# Editing an antibody Fv against a DUF5666 domain-containing protein

Target, a DUF5666 domain-containing protein from Actinomycetota: MAVTLATLALAAPAQSAGLAKTTLTIRADGLDLSGKVKSPRSSCLGNRTVKVYKQAGSEQKPATDSVIGSDTSQRQGNVGEWSTGNSGISGKVYARTGKTAGCKGDSSETIRARR

Starting Fv, with heavy (HC) and light (LC) chains each numbered sequentially: VH: EVQLQQSGAELVRAGSSVKMSCKASGYTPTNDSSNWVKQRPGQGLEWIGYINAYWDFTKYNEKFKGKTTLTVDKSSSTAYMQLRSLTSEDSAVYFCARDYRGDFFRLMIYWGQGTTLTVSS VL: DIQMTQTTSSLSASLGDRVTISCRASQDISYHANWYQQKPDGTVKLLIYYTSKKQSGVPSRFSGSGSGTDYSLTISNLEQEDIATYFCQQSFHMLTTFGGGTKLEIK

Structure prediction before any mutation:
């Protein structure tokens, strides 16, 4: 009986270090942008804020690249799905999602959207 | 000239369903979305959802998920919205609007004239 | 959800006046503010997009400005045809939302 209180309260540090990996993808179908949120932890698939950026230079610079849209991912089976619809952007774009409780953030690859 | 022509006013009984239409003409589409917007009398605009006819993707405002089904007939350039399990809260004007612009802004550029739905008990 | 707030629900002004309609977002929307006009007959059209860009065919007396959470629509030299309700919208997030509207009347 007394053991339960001590064991429940004090195991937290190792658990808090265990953020699950997030893999964020992006695809373009013309100027319509969408992608997936992948993770070994199912609670990391949905409710993720995904922002899409226009890459101005040779590198991703989210602090200065323009945000052209965002979505909140919805879990569909074993992936999260996101879409911003027609972005209106031809050129280099990428997506990002931030860290959450239990989930690491990620940046997608840069792709080129074409008309 | 782009035109969005919506189906006529509907008077329906509570508990039933209704399906309204929005036909586009005079339009050379690129990558567009068909949006639906609700306006109750004397109130503002509320986005219901959209359907992208190009890749057949639908996104709903969570408030309307389960209430609403959006479809498109690409051959006739007609978007449809079905509302089910109607209550008096569904009485409103419903607009369709298309995001035609090929720039990076997601906009509702072309609007239909609205369809008035009245739900009676 | 990103809330868009137009605290002024109605506004009365004279022909030739300059009026400014304000809109506040509940979070930074990075210039993704758009403005729509709804005429008394119910017809809706886009006026301003991406804070300050004018849609084709919109008179030069309409302008938009803002950043972050604070955005505004300005109508200079008010004309009779400007009687309408004006809505702001954020298109930053896929779940797009509108302000409550500002009804403009000419006295």
């Amino acid at each position: 009986m007394a053991v339960t209180l001590a064991t429940l309260a004090l195991a937290a540090p190792a658990q808090s270090a265990g953020l699950a990996k997030t893999t964020l993808t992006i695809r373009a179908d013309g100027l319509d942008l969408s992608g997936k949120v992948k993770s070994p932890r199912s609670s990391c698939l949905g409710n993720r804020t995904v922002k899409v950026y226009k890459q101005a230079g040779s590198e991703q610079k989210p602090a200065t690249d323009s945000v052209i849209g965002s979505d909140t991912s919805q879990r569909q089976g074993n992936v999260g799905e996101w879409s911003t619809g027609n972005s209106g952007i031809s050129g280099k774009v990428y997506a990002r999602t931030g860290k959450t409780a239990g989930c690491k953030g990620d940046s997608s690859e840069t792709i080129r959207a074409r008309r | 000239e782009v035109q969005l022509q919506q189906s006529g006013a509907e008077l329906v009984r509570a508990g039933s369903s209704v399906k309204m239409s929005c036909k586009a003409s005079g339009y050379t589409p690129t990558n567009d979305s068909s949006n639906w917007v609700k306006q109750r009398p004397g109130q503002g605009l509320e986005w219901i959802g959209y359907i992208n006819a190009y890749w057949d993707f639908t996104k709903y405002n969570e408030k309307f998920k389960g209430k609403t089904t959006l479809t498109v007939d690409k051959s006739s350039s007609t978007a449809y919205m079905q509302l089910r399990s109607l209550t008096s809260e569904d009485s409103a004007v419903y607009f369709c609007a298309r995001d035609y612009r090929g720039d990076f802004f997601r906009l509702m550029i072309y609007w239909g004239q609205g369809t008035t739905l009245t739900v009676s008990s | 959800d990103i809330q868009m707030t137009q605290t002024t629900s109605s506004l009365s002004a004279s022909l030739g006046d300059r009026v400014t309609i304000s809109c506040r977002a509940s979070q930074d929307i990075s210039y993704h503010a758009n403005w729509y006009q709804q005429k008394p007959d119910g017809t809706v059209k886009l006026l301003i997009y991406y804070t300050s860009k004018k849609q084709s065919g919109v008179p030069s007396r309409f302008s938009g400005s803002g950043s972050g959470t604070d955005y505004s629509l300005t109508i200079s030299n008010l004309e009779q045809e400007d009687i309408a309700t004006y809505f702001c919208q954020q298109s930053f997030h896929m779940l797009t939302t509108f302000g409550g509207g500002t009804k403009l009347e000419i006295k």

Nothing was tested at the bench, so every structure and outcome below is a computed prediction.

## Trial 1

HC F105->Y + LC M94->N altered both CDR3 loops. HC F105 had grazed target S87, while LC M94 had made a backbone hydrogen bond with target S70 and packed against D71 and T84. The variant was far inferior to the start by the score and was discarded. No reliable pose emerged, leaving the cause unresolved.

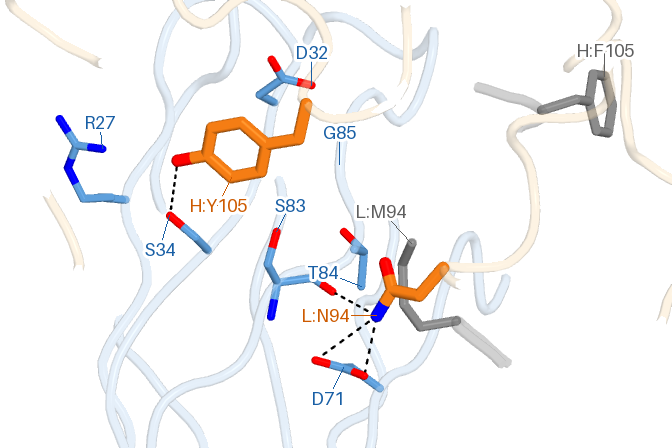
LC M94->N + HC F105->Y near target D71, T84 and G85, with old side chains gray, new ones orange and target residues blue. Only one of the repeated predictions is pictured each time, with dashes for its possible hydrogen bonds; the text goes by what most predictions agree on, which may be fewer bonds.

## Trial 2

HC F105->G removed the ring beside target S87. Far superior by the score, this design became the running best. HC G105 formed a backbone hydrogen bond with S87, and HC Y50 and W55 gained contacts, although LC F92 left target K51. The ring had probably kept the loop from approaching closely.

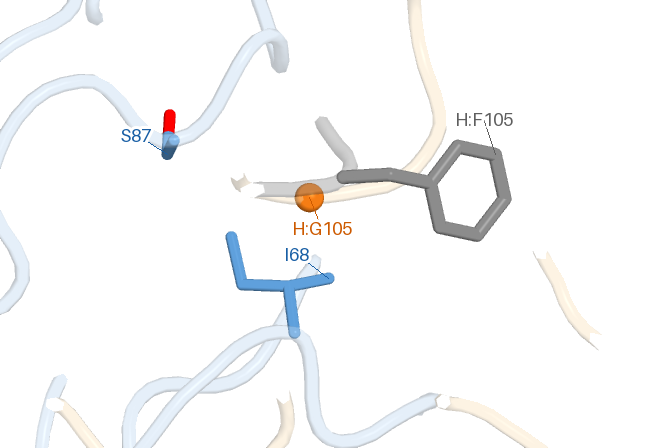
HC F105->G with target I68 and S87.

## Trial 3

In HC N52->I + LC F92->Q, the asparagine, in CDR-H2, had hydrogen-bonded to target D32. The phenylalanine, in CDR-L3, had packed against target V67 and S70 and bonded to S70 through its backbone. The pair proved far inferior by the score and was dropped. Without a trustworthy pose, neither substitution could be singled out.

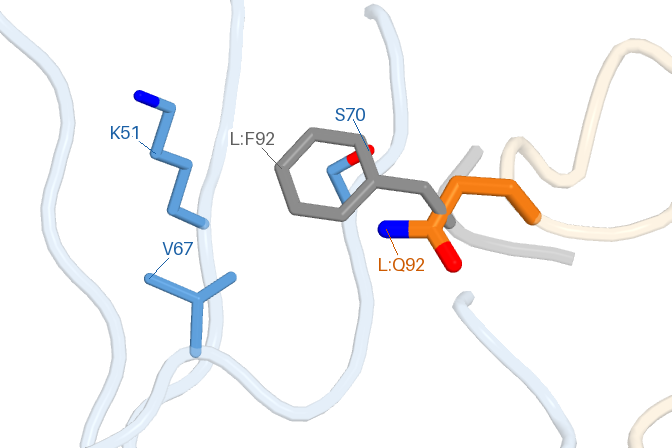
LC F92->Q with target K51, V67 and S70.

## Trial 4

HC F57->R + LC H32->F replaced a CDR-H2 ring resting on target S83 and a CDR-L1 histidine that packed against target I68 and bonded to the V67 backbone. The result was superior by the score, and both edits were kept. HC R57 formed salt bridges with target D29 and D32, plausibly outweighing its proximity to the positive R27. LC F32 retained only the I68 packing, and the recent gains at HC Y50 and W55 disappeared.

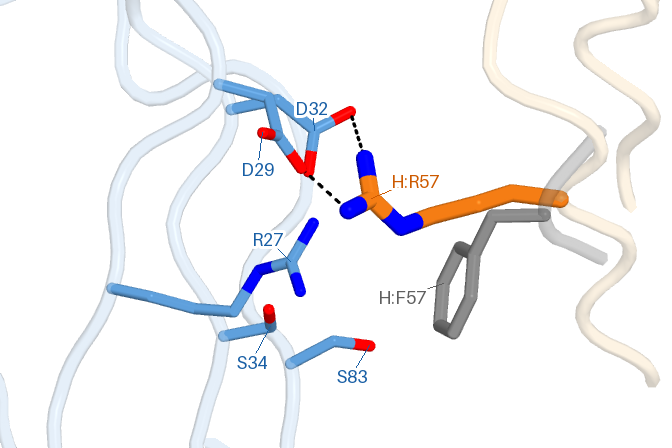
HC F57->R with target R27, D29, D32 and S83.

## Trial 5

LC H93->F changed a CDR-L3 residue that lay against target S70 and D71 and hydrogen-bonded to T72. By the score it was far inferior, so histidine stayed. Phenylalanine kept only the S70 packing, though LC F92 gained target I68. A larger, nonpolar ring probably fitted this polar strand poorly.

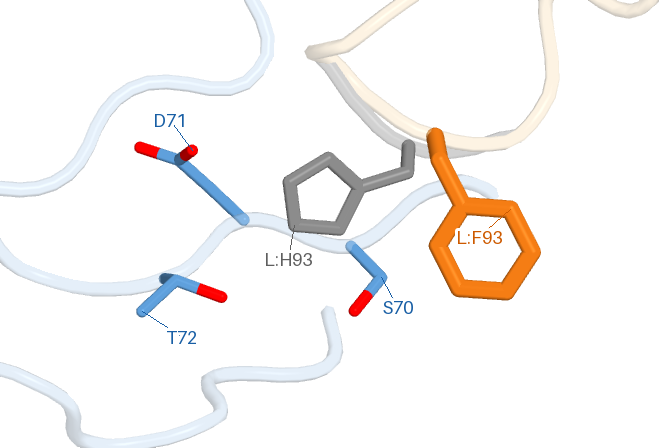
LC H93->F with target S70, D71 and T72.

## Trial 6

Next came HC G102->R + LC M94->T. The CDR-H3 glycine had skimmed target L31, N86, G88 and R115; the methionine had bonded to the target S70 backbone and packed against D71 and T84. This combination, superior by the score, took over as the running best. HC R102 packed against N86, while LC T94 preserved methionine's contacts and added a hydrogen bond to D71. A hydroxyl suits a neighbouring carboxylate, but either edit could have supplied the gain.

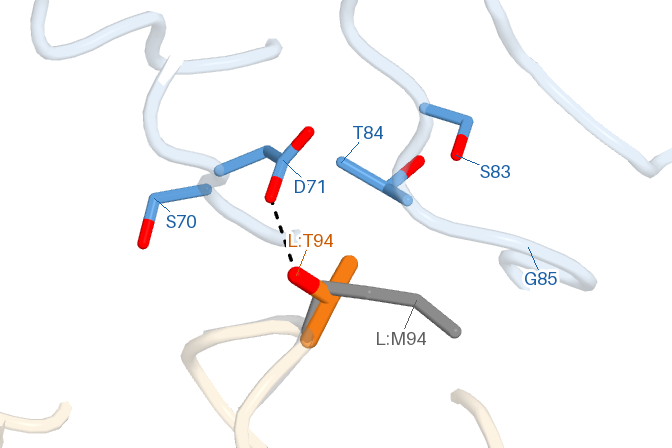
LC M94->T with target S70, D71 and T84.

## Trial 7

HC R57->K + LC F32->E exchanged an arginine that bridged to target D29 and D32 and bonded to S34, along with the ring against target I68. The variant was rejected as far inferior by the score, and its placement was uncertain. Lysine offers fewer hydrogen-bond donors than arginine, and glutamate is a poor partner for isoleucine; either might have mattered.

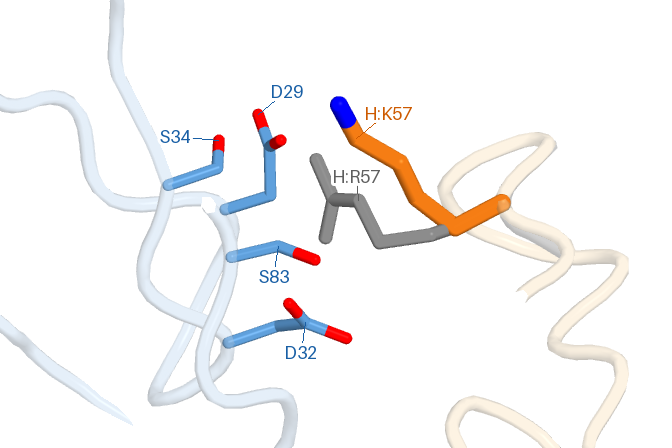
HC R57->K, laid onto the earlier design's pose, with target D29, D32 and S34.

## Trial 8

HC W55->Y + HC L107->R involved CDR-H2 and CDR-H3. The tryptophan had packed against target D29 and D32 and bonded to the D29 backbone; the leucine had no persistent contact. The design was superior by the score, and both edits were carried forward.

HC Y55 kept the packing and hydrogen-bonded to D29 itself, whereas HC R107 remained unengaged. HC R106 and LC S30 gained bonds to the backbones of target I68 and V67, respectively, and HC R57 met S83. Links from HC R57, E62 and D103 to target D29, Q74 and R115, respectively, were lost. Tyrosine's hydroxyl may have suited the acidic patch, but the rearrangement prevented assigning credit.

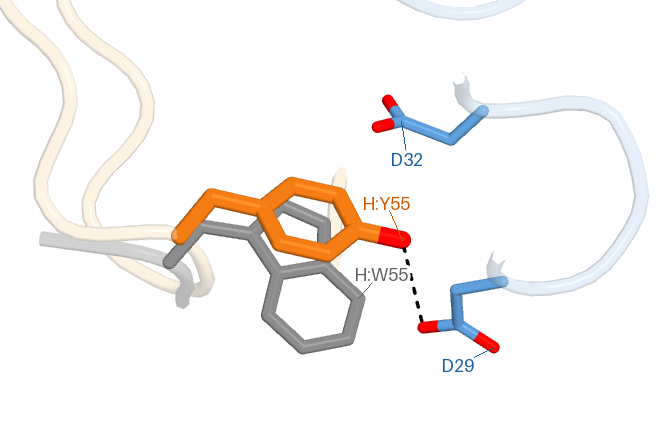
HC W55->Y with target D29 and D32, the old binder laid onto the new pose.

## Trial 9

LC H93->S + LC T94->S shortened adjacent residues. Both had packed against target D71; histidine had also contacted S70 and bonded to T72, while threonine had bonded to S70 and D71 and touched T84. The score was about level, and the running best stood. LC S93 only brushed S70, and LC S94 kept both bonds but lost T84. The T72 bond thus seemed dispensable, perhaps offset by a new one from the HC T58 backbone to target Q74.

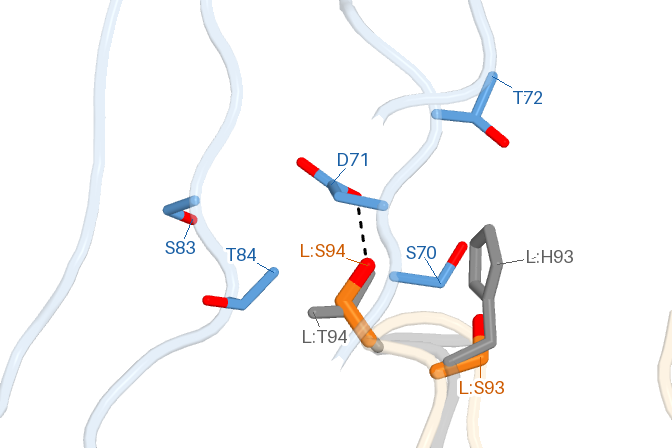
LC H93->S + LC T94->S with target S70, D71, T72 and T84.

## Trial 10

LC Y50->L + LC T94->N replaced a CDR-L2 tyrosine at the fringe of target I89 and the threonine engaging target S70, D71 and T84. Inferior by the score, the pair was set aside. LC L50 made no lasting contact. LC N94 kept the S70 and D71 bonds and traded T84 packing for a bond to the S83 backbone. These contacts did not clearly explain the decline.

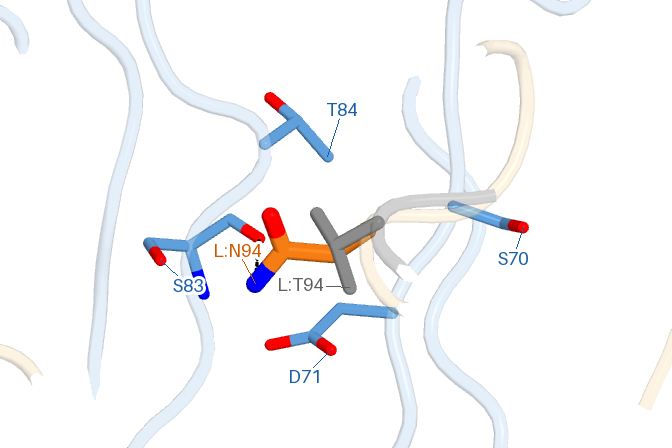
LC T94->N with target S70, D71, S83 and T84.

## Trial 11

HC R57->L removed the charge from a residue that paired with target D32 and packed against S83. This edit was inferior by the score and was not adopted. Leucine preserved the packing alone, suggesting that the salt bridge contributed to predicted binding.

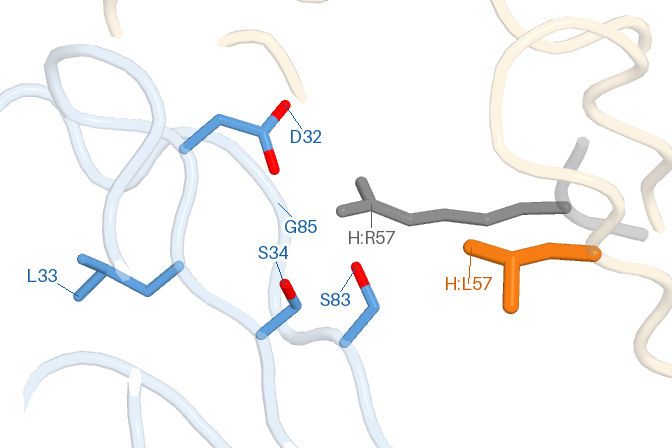
HC R57->L with target D32 and S83.

## Trial 12

LC Y50->F took the hydroxyl from the ring that grazed target I89. The design was about equal by the score, and tyrosine was retained. Phenylalanine made no consistent contact, so the hydroxyl and the faint touch on I89 apparently mattered little.

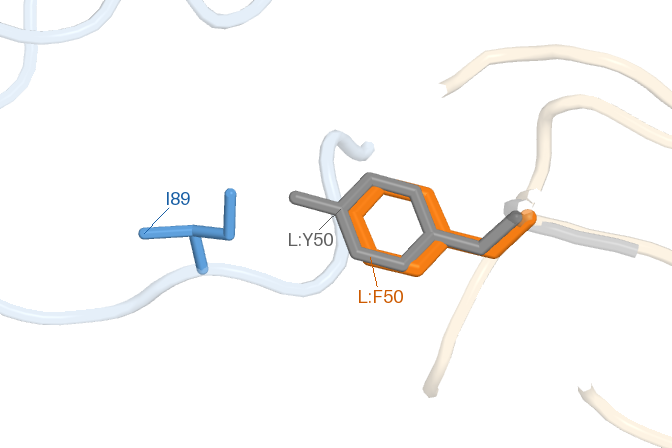
LC Y50->F with target I89.

## Trial 13

HC R102->V + LC H93->Q changed an arginine now only brushing target R115 and the histidine contacting target S70, D71 and T72. The score placed the variant far below the running best, and it was discarded. HC V102 skimmed target N86 and G88, and LC Q93 scarcely reached S70. HC Y50, R57 and Y60 gained hydrogen bonds, but HC R106 and LC S30 lost theirs to the target backbone. Since serine at LC 93 had been tolerated, this wider shift may have mattered more than losing T72.

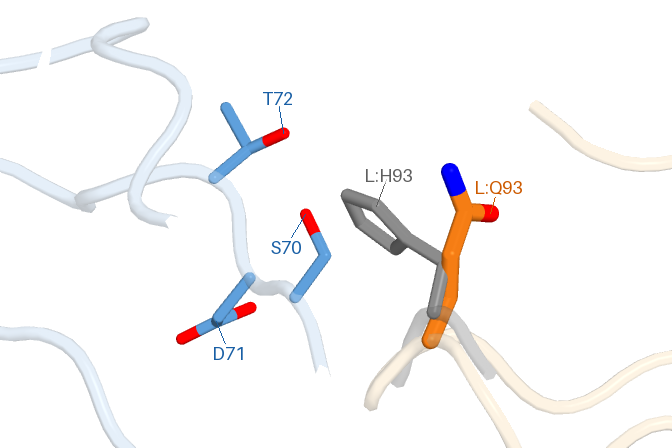
LC H93->Q with target S70, D71 and T72.

## Trial 14

HC R106->N + LC F92->A trimmed two large side chains. The CDR-H3 arginine had bonded to the backbones of target I68 and T84 and packed against S87; the phenylalanine had covered target V67, G69 and S70. The outcome was inferior by the score, and neither edit was kept. HC N106 fell out of contact, and LC A92 held S70 only through its backbone. Both replacements were probably too short to span the gaps, though their effects were not separated.

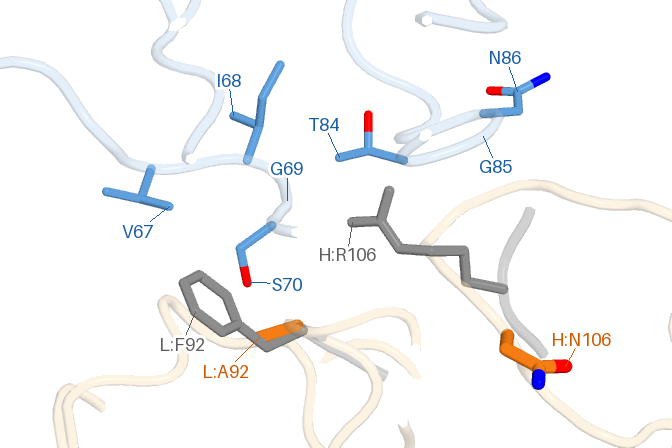
LC F92->A + HC R106->N with target V67, I68, G69, S70 and T84.

## Trial 15

In HC F104->L + HC G105->P, the CDR-H3 ring had rested on target G88, and the glycine's backbone bond was by now with target N86. The variant was neither superior nor inferior by the score, leaving the running best unchanged. HC L104 barely reached the target, but HC P105 took over the G88 packing. New links from HC R102 to target D29 and from HC R106 to the N86 backbone may have compensated for the lost bond.

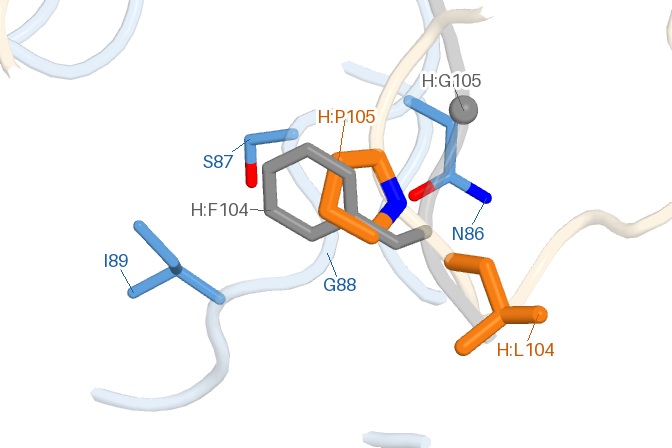
HC F104->L + HC G105->P with target N86, S87 and G88.

## Trial 16

HC R57->Y + HC F104->M replaced the arginine contacting target D32 and S83 and the ring on target G88. This design was far inferior by the score and went no further. HC Y57 bonded to target D71 and the E81 backbone and packed along E81, W82 and S83, while HC M104 lost contact. Giving up the D32 salt bridge was a plausible cost, as with leucine, though the second edit may have added to it.

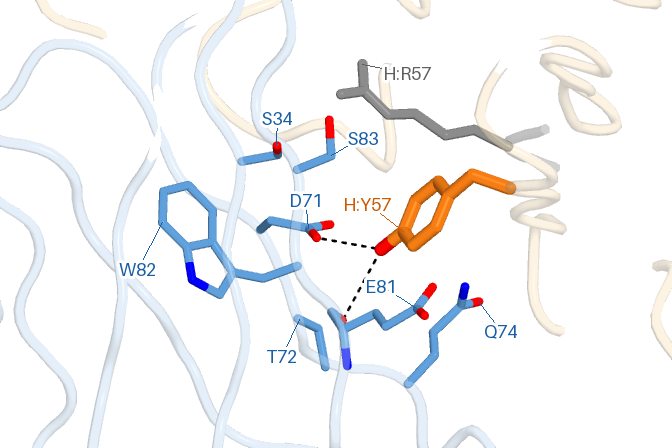
HC R57->Y with target D71, E81, W82 and S83.

## Trial 17

HC K59->I altered a CDR-H2 lysine that formed a salt bridge with target D71 and both bonded to and packed against Q74. The score showed it to be inferior, so lysine remained. Isoleucine hardly reached either partner. HC R57 switched from target D32 to D71, and HC Y55 lost its D29 packing, suggesting that one cation could not serve both acidic sites.

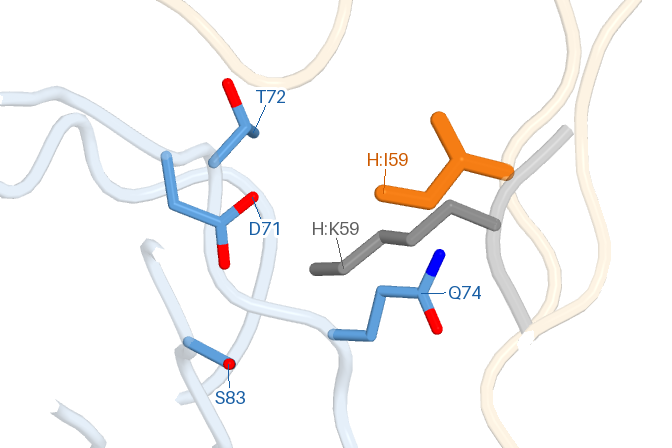
HC K59->I with target D71 and Q74.

## What the target favors

The overall best came from trial 8 and carried HC W55->Y + F57->R + G102->R + F105->G + L107->R and LC H32->F + M94->T. It was far superior to the start by the score, with a confidently modelled interface.

Final design: VH: EVQLQQSGAELVRAGSSVKMSCKASGYTPTNDSSNWVKQRPGQGLEWIGYINAYYDRTKYNEKFKGKTTLTVDKSSSTAYMQLRSLTSEDSAVYFCARDYRRDFGRRMIYWGQGTTLTVSS VL: DIQMTQTTSSLSASLGDRVTISCRASQDISYFANWYQQKPDGTVKLLIYYTSKKQSGVPSRFSGSGSGTDYSLTISNLEQEDIATYFCQQSFHTLTTFGGGTKLEIK

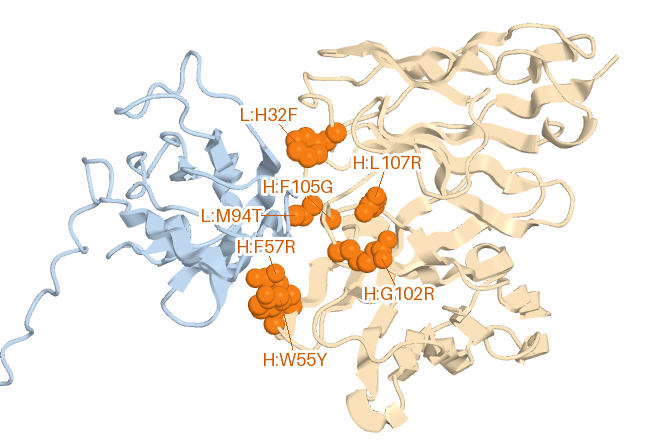
The final complex, with target pale blue, binder pale orange and side chains differing from the start as orange spheres.

The predictions favor separate cations for two target aspartates: HC R57 for D32 and HC K59 for D71, with HC Y55 bonding to D29. Along target V67 to T72, they favor aromatic packing from LC F32 and F92, backbone pairing with S70, and a small hydroxyl side chain at LC 94 facing D71. Near target N86 to G88, they favor a compact residue at HC 105, beside a long donor, HC R106, that reaches the backbones of target I68 and T84. Most of these preferences rest on paired edits.

Single edits argue most directly against aliphatic replacements at HC 57 or 59 and against phenylalanine at HC 105 or LC 93, where histidine served and serine was tolerated in a paired edit.